A nanobody against PurS, edit by edit

The target is PurS from Ignavibacteriota, a small subunit of phosphoribosylformylglycinamidine synthase, an enzyme of purine biosynthesis. The site spans one face of a helix, the strand beside it and nearby loops, and it mixes acidic, polar and aromatic side chains. Every structure and every effect on binding described here is a computed prediction, not a measurement.

Target sequence: MFKAEVNVMLRAAILDVQGKTVENALRSLGYGGAGHVRIGKHITLEIDAANAEEATAIAYEIAEKVLSNPVMEDFTVTVMEMQDAEEV

Starting nanobody (VHH): QVQLQESGGGLVQAGGSLTLSCAVSGLTGSIAAVGWFRQAPGKEREFVAAINWVVDRTYYTDSVKGRFTISRDNAKNTVFLQMNSLKPEDTAVYYCAAKGLNNIPRRVERWPYDYWGQGTQVTVSS

Predicted complex (target, then binder):
Amino acid sequence: MFKAEVNVMLRAAILDVQGKTVENALRSLGYGGAGHVRIGKHITLEIDAANAEEATAIAYEIAEKVLSNPVMEDFTVTVMEMQDAEEV
Amino acid sequence: QVQLQESGGGLVQAGGSLTLSCAVSGLTGSIAAVGWFRQAPGKEREFVAAINWVVDRTYYTDSVKGRFTISRDNAKNTVFLQMNSLKPEDTAVYYCAAKGLNNIPRRVERWPYDYWGQGTQVTVSS
């Protein structure tokens, strides 16, 4: 059993409307020295696979085909084996 | 952990061929890609070719397309770089590199490779 972490961000050249909204709020609250806010999605999922290589292949395809827009977004994938301490 | 050992370098005449091998040992089940890089004297190390083990894709820099072929054996522990039609400008130390399963980005040629071999010299004479 593996846990996958997928981080999805807009590509740097794409305007981040959520980030801009946050930047405007920061300015209004007195943090005018903060800016260039980028907002992404941190996605976690569990994958039943025989090994880390297989789990990574599944997670990478899910990130590529389901979790991200291939035109507008980039992603990173990390997979970690889950502990089976409760196994009997 | 993961160790990489290059072999197959040497001296060859222009127009000749060489096959580089990269033996991958240690925690090989933790590898997402293997790539070849090269560094000529006084120049920065540059990407040559890679094979993405996750989605089974191959990638090449433009200057080697059609001349070099990257492959792996069925045991998944050895990666080869077949270099044909060699030119003097291909003269460099060739490094094998591997990317682990951590923070795997979309574009393989831009991956921050984690493990590196010691390099093997390829010299192409005219």

Residues are numbered sequentially along each chain, not by an antibody numbering scheme. The nanobody meets the site mainly through CDR2 and CDR3. In CDR2, V54 and V55 lie against the target's helix, and R57 forms a salt bridge with target E64. In CDR3, L101 and I104 also touch the helix, residues 102 to 104 hydrogen-bond to the strand at target V77 and T78, and R106 reaches toward the loop around target P70. Each round edits the incumbent, the best design so far, and is compared with it. Edits are always in the nanobody.

Round 1 makes I104G in CDR3, and predicted affinity falls. I104 rests against target Y60 while its backbone hydrogen-bonds to the backbone of target V77, linking helix and strand. The variant cannot be placed reliably on the target. Glycine removes the hydrophobic side chain and loosens the backbone, and either could account for the loss.

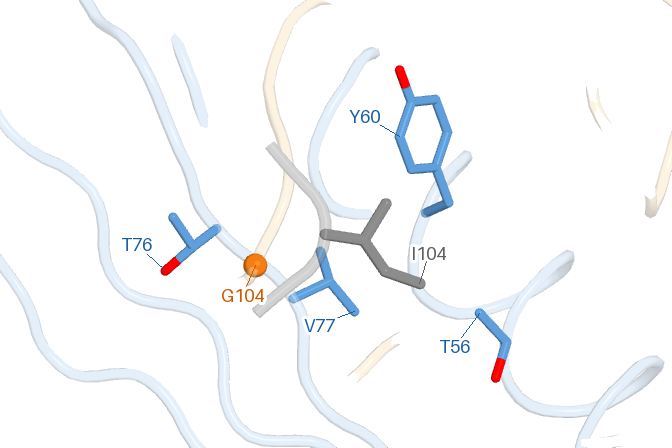
I104G laid onto the earlier design's pose near target T56, Y60, T76 and V77, with the old side chain gray, the new one orange and target residues blue. Each close-up shows one of several predicted models, with close polar atoms joined by dashes; the text goes by what most predictions agree on, which may be fewer bonds.

Round 2 combines G29S in CDR1, V55N in CDR2 and R106G in CDR3, and it ranks lower. G29 only grazes target E53, and V55 leans on target Y60. R106 does much more: its backbone hydrogen-bonds to target Y60, and its side chain bonds to S68 and the backbone of E73 while lying along P70 and F75. No dependable binding mode emerges. Losing the arginine is a plausible cause, but the edits cannot be separated.

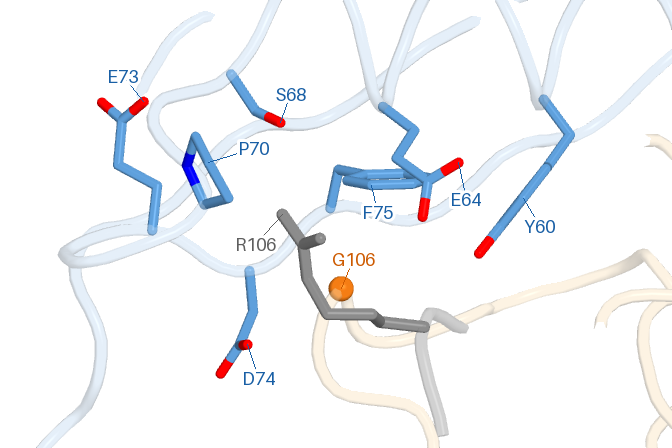
R106G, shown with target Y60, S68, P70, E73 and F75.

Round 3 tries R57Y, I104T and R106G, giving a poorer predicted binder. Tyrosine lacks the charge that pairs R57 with target E64, threonine offers target Y60 less hydrophobic surface, and glycine again strips the side chain from 106. The complex is too uncertain to show which loss matters most.

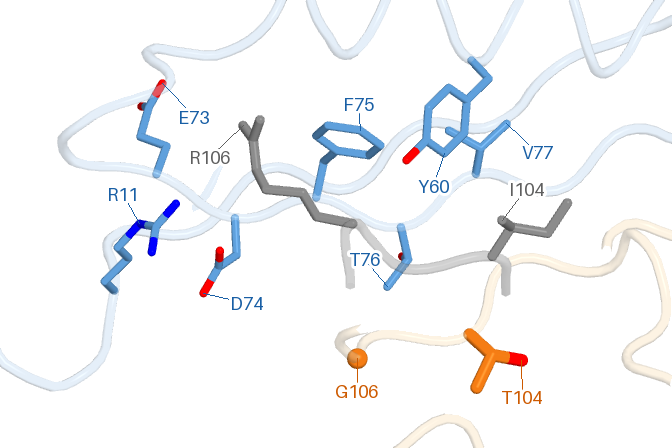
R106G and I104T laid onto the earlier design's pose, near target Y60, E73, F75 and V77.

In round 4, G29A, V54L and L101W together are predicted to weaken binding. In the incumbent, V54 sits on target T56 and A57, and L101 on target A52 and T56. Both larger replacements might crowd the helix, though with no trustworthy model of the variant this remains a guess.

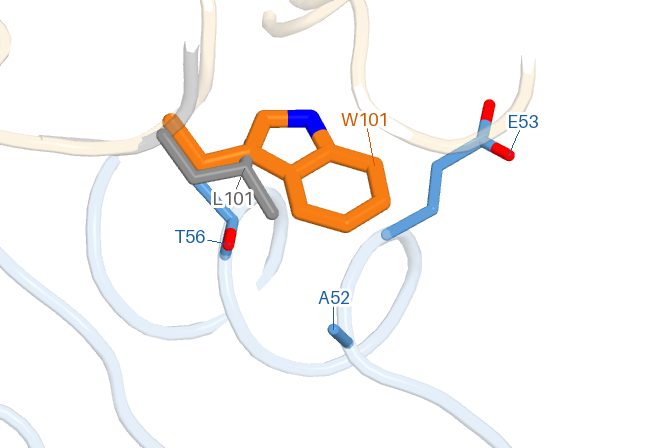
L101W beside target A52, E53 and T56.

Round 5 brings V54F, L101V and N102L, a set predicted to be about neutral. F54 keeps the contacts with target T56 and A57 and extends to Y60. V101 loses hold of the helix and only brushes target V77 and T78, while L102 trades a hydrogen bond to T78 for nonpolar contact with it. Gains and losses may cancel. Position 54 can evidently hold a large side chain in this setting, so bulk there is a weak explanation for round 4. The edits are not kept.

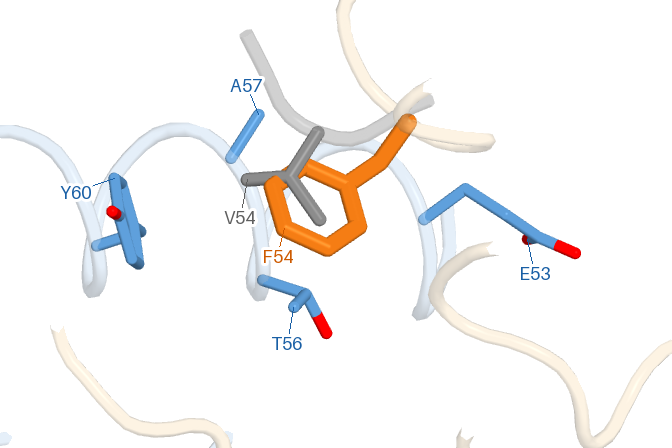
V54F with target E53, T56, A57 and Y60.

Round 6 makes R106L alone, and it is predicted to be deleterious. The variant has no well-defined position on the target. Leucine could in principle cover P70 and F75, but it cannot supply the side-chain hydrogen bonds to S68 and the E73 backbone. It also removes a positive charge close to target R11, yet any relief from repulsion appears insufficient.

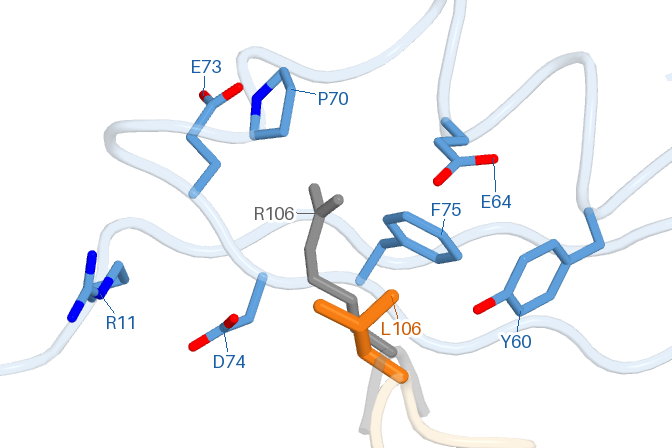
R106L among target R11, P70, E73 and F75.

With N103T, P105I and R106W in round 7, predicted affinity drops. N103 hydrogen-bonds to target V77 and T78, and P105 lightly touches target Y60, F75 and T76. The variant's placement is unresolved. Tryptophan has plenty of surface but little of arginine's hydrogen-bonding capacity, which may matter, although the other edits could contribute too.

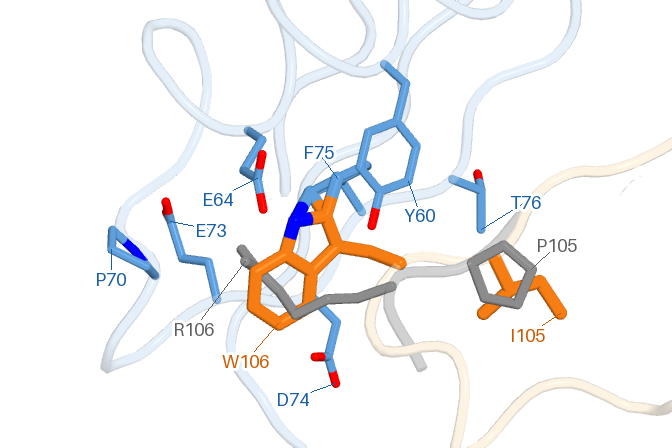
R106W and P105I near target P70, E73, F75 and T76.

Round 8 introduces L101R, P105N and R106N, and the design ranks below the incumbent. Position 101 exchanges a hydrophobic contact with the helix for a charged group, and 105 loses proline's rigidity. N106 can donate hydrogen bonds but is probably too short to reach arginine's partners. No reliable complex is available to test these ideas.

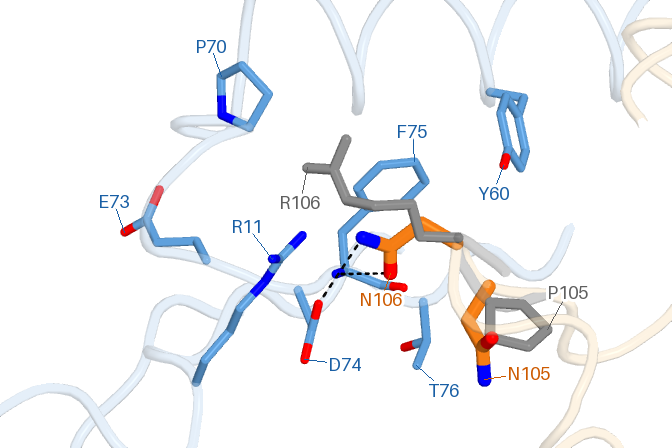
R106N and P105N near target Y60, P70, E73, F75 and T76.

Round 9, with L101W, N103M and I104P, yields a poorer predicted binder. Its orientation on the target is uncertain, but the chemistry suggests some problems. Methionine cannot replace the side-chain hydrogen bond from N103 to target T78. Proline has no backbone NH and restricts the chain's shape, which could upset the pairing of 104 with target V77.

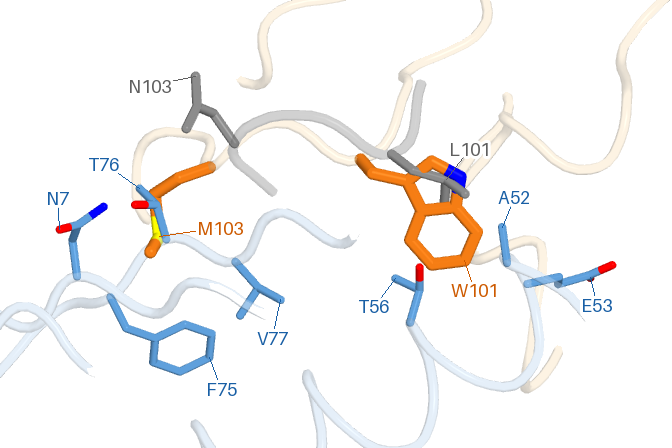
L101W and N103M laid onto the earlier design's pose, near target A52, E53, T56, T76 and V77.

Round 10 changes consecutive CDR3 residues through L101Y, N102Y and N103S, and predicted affinity falls. Both asparagines hydrogen-bond to target T78 in the incumbent, whereas the variant settles into no clear arrangement. This is another unsuccessful set with an aromatic ring at 101, a reason for caution, though that change is never made alone.

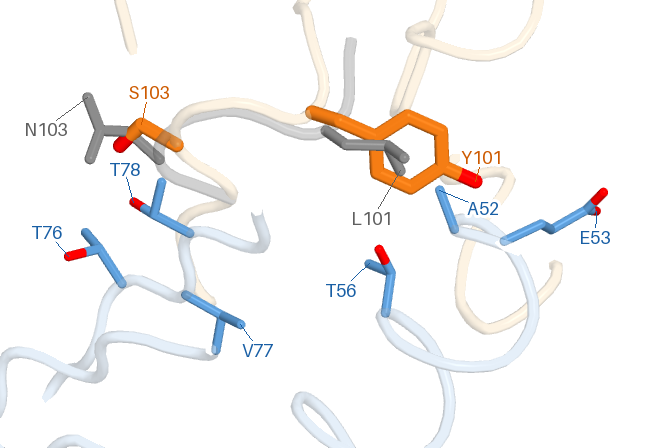
L101Y and N103S with target A52, T56, V77 and T78.

Round 11 makes P105S, and predicted affinity is essentially unchanged. In place of proline's faint contacts, the backbone of S105 hydrogen-bonds to target Y60, while the backbone of R106 loses its own bond to that residue. The interaction seems simply to move along the loop. The incumbent keeps its proline.

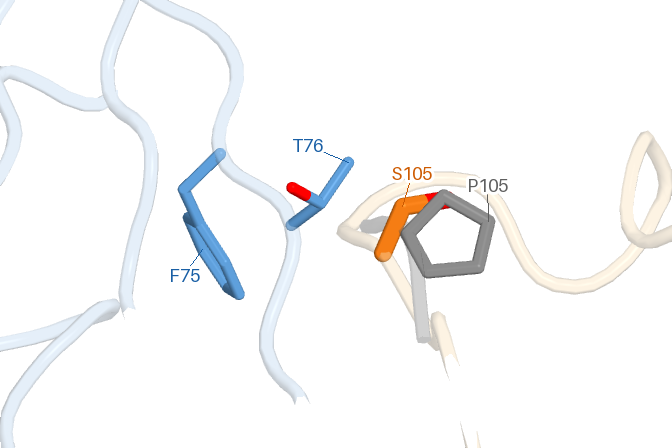
P105S beside target F75 and T76.

In round 12, the CDR2 edit N52D ranks about level with the incumbent. N52 just reaches target Y60, and D52 has no persistent partner. The neighbours rearrange: V54 moves from target T56 and A57 to E53, V55 moves from target Y60 to A57, and the nanobody's W111 meets Y60. CDR2 appears able to slide along the helix with little net effect, and the edit is set aside.

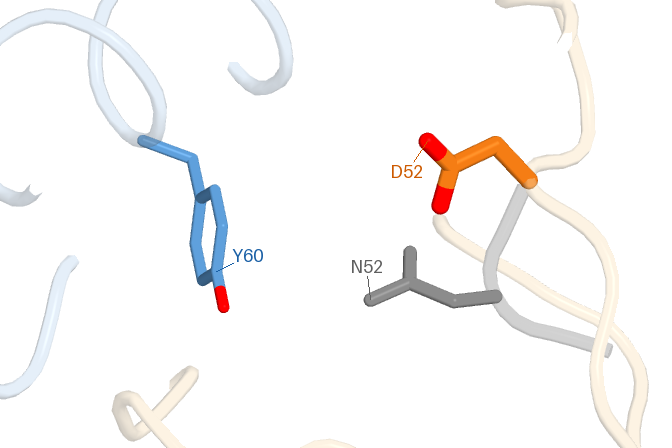
N52D near target Y60.

Round 13 tests R106Y, which is predicted to weaken binding and leaves the complex poorly defined. Tyrosine offers a ring for target P70 and F75 and a hydroxyl for hydrogen bonding, but it is rigid and uncharged. Together with round 6, this suggests that the spot favors arginine's flexible reach and positively charged, hydrogen-donating tip.

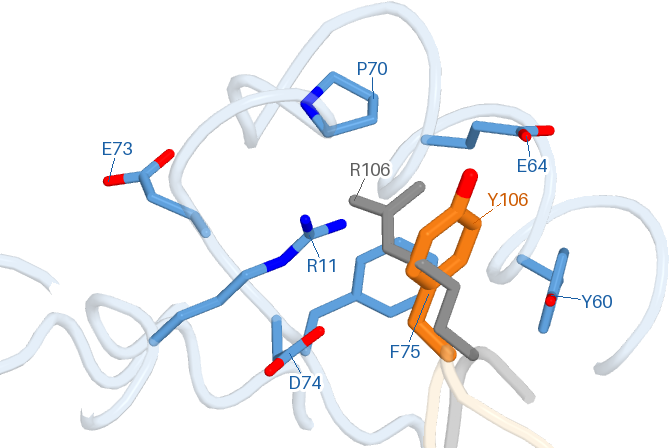
R106Y among target R11, P70, E73 and F75.

Round 14 makes V54I in CDR2, and predicted affinity rises. I54 retains valine's contacts with target T56 and A57 and adds Y60. Isoleucine keeps valine's branching near the backbone and is one carbon longer, so it probably covers more of the helix without disturbing the loop. F54 also reached Y60, but its accompanying edits obscure its effect. The V54I design becomes the incumbent.

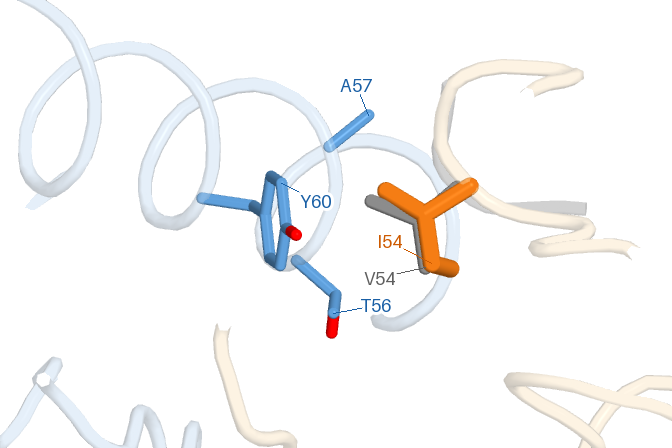
V54I against target T56, A57 and Y60.

Round 15 makes P112V in CDR3, and the design ranks lower. P112 has no lasting contact with the target, so direct contacts do not explain the result. Since the variant can no longer be placed with confidence, the proline may help hold CDR3 in shape.

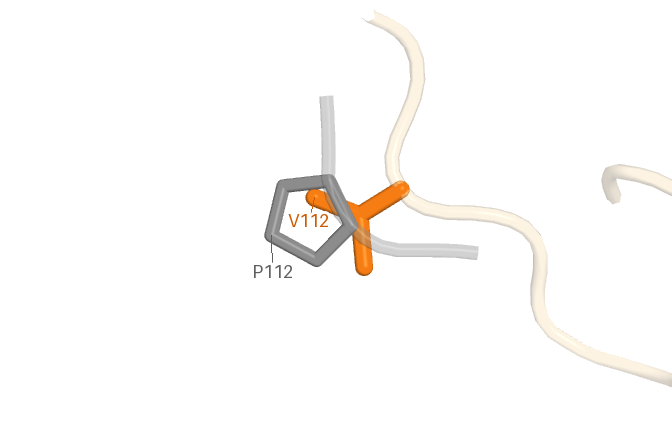
P112V, with no target residue close enough to be drawn.

Round 16 joins V55N, I104L and P112V, and the combination is predicted to be deleterious. V55 and I104 both touch target Y60 in the incumbent, and the model gives no firm view of their replacements. P112V is unfavorable by itself, so this result says little about the other edits.

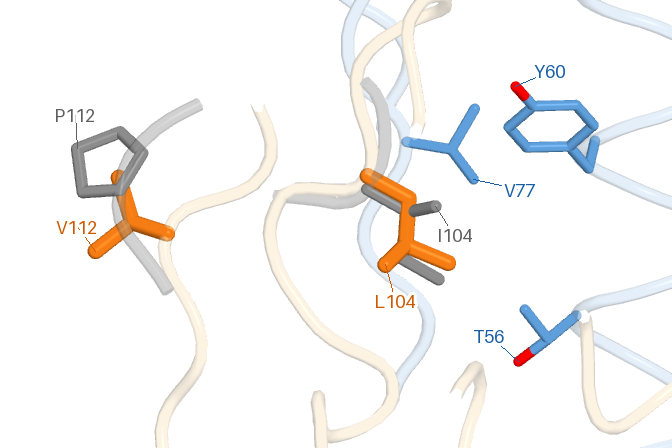
I104L and P112V, with target T56, Y60 and V77.

Round 17 joins V55N, I104L and P105S, and predicted affinity rises sharply. N55 gives up valine's contact with target Y60 and hydrogen-bonds to E64, a suitable acceptor for its amide. L104 preserves the Y60 contact and the backbone bond to target V77 while also reaching T56, and S105 rests against target T76. Elsewhere, I54 gains target E61, L101 now lies on target E53 and A57, and N103 loses its hydrogen bonds to the strand.

A closer fit to the helix seems to outweigh those lost bonds. No single edit can take the credit, although P105S was neutral alone on the starting design. V55N and I104L also appear in round 16, which shows how an unfavorable set can contain edits that do well in other company. All three are carried into the new incumbent.

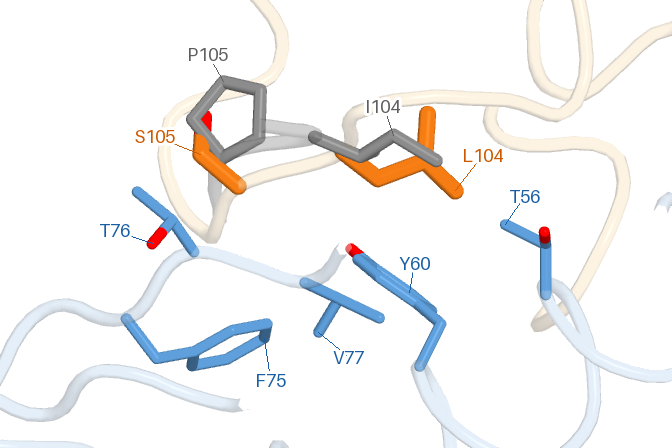
I104L and P105S with target T56, Y60, F75, T76 and V77.

Round 18 applies A33G in CDR1 with G100L and V108P in CDR3, producing a better predicted binder. None of the new residues touches the target consistently, and of the old ones only V108 skims target Y60. The backbone of R106 regains its hydrogen bond to Y60, while S105 leaves target T76. These small shifts do not clearly explain the gain. Replacing a glycine and adding a proline may steady CDR3, but no edit is isolated. This design takes over as incumbent.

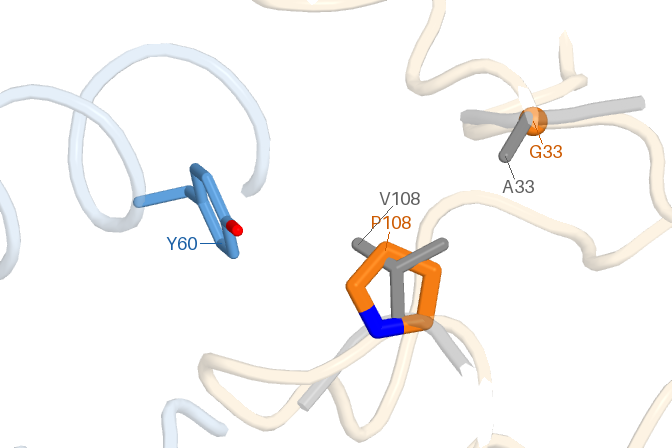
V108P and A33G, with target Y60.

Round 19 makes R57Y, L101N and R106H, and it ranks far lower. The edits remove the salt bridge to target E64, put a polar amide where leucine meets target E53 and A57, and shorten the side chain that reaches target S68 and E73. No credible complex remains. The result agrees with the other replacements of R106, though the blame may be shared.

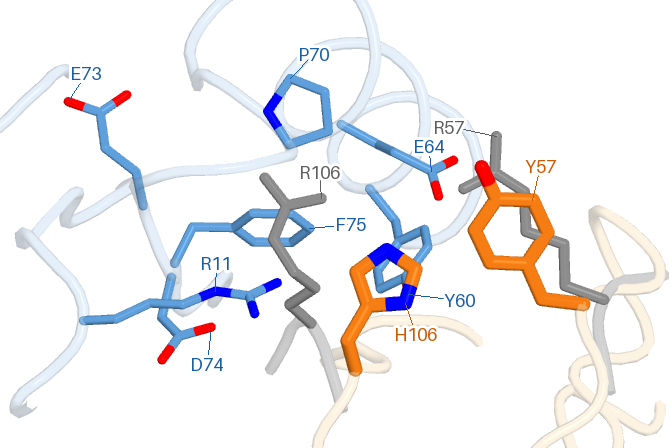
R106H and R57Y laid onto the earlier design's pose, near target Y60, E64, P70, E73 and F75.

The best design overall is the one from round 18, carrying A33G, V54I, V55N, G100L, I104L, P105S and V108P. It ranks far higher than the starting nanobody, and its interface is predicted with confidence.

Final nanobody: QVQLQESGGGLVQAGGSLTLSCAVSGLTGSIAGVGWFRQAPGKEREFVAAINWINDRTYYTDSVKGRFTISRDNAKNTVFLQMNSLKPEDTAVYYCAAKLLNNLSRRPERWPYDYWGQGTQVTVSS

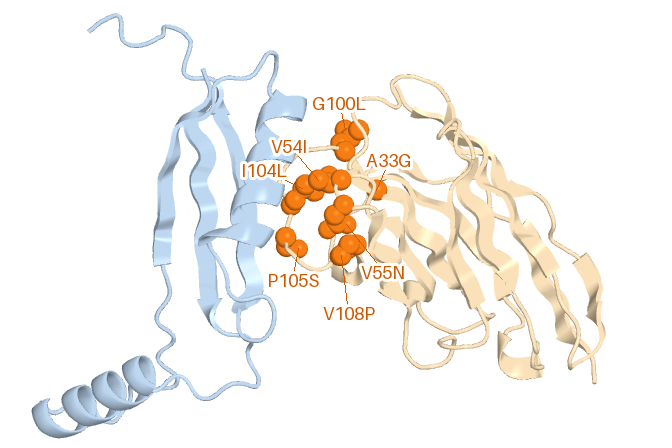
The final complex, with the target pale blue, the nanobody pale orange and side chains that differ from the start as orange spheres.

The predictions favor a binder that covers the target's helix around Y60 with hydrophobic side chains while holding the neighbouring strand through backbone hydrogen bonds. Isoleucine at 54 and leucine at 101 and 104 supply the cover, helped by W111 against Y60 and a hydrogen bond to it from N52. The backbones of 104 and 106 pair with target V77 and F75, whereas the bonds from 102 and 103 to T78 appear dispensable.

Around that core, the predictions favor hydrogen-bond donors and positive charge: N55 and R57 for target E64, R107 for target D74 despite the nearby R11, and above all arginine at 106, which combines contact with target P70 and F75 with bonds to S68 and the E73 backbone. They argue against replacing R106, reducing 104 to glycine or exchanging P112 for valine, even though that proline makes no steady contact. Aromatic or polar residues at 101 and tyrosine at 57 also look unpromising, but that evidence comes only from combined edits.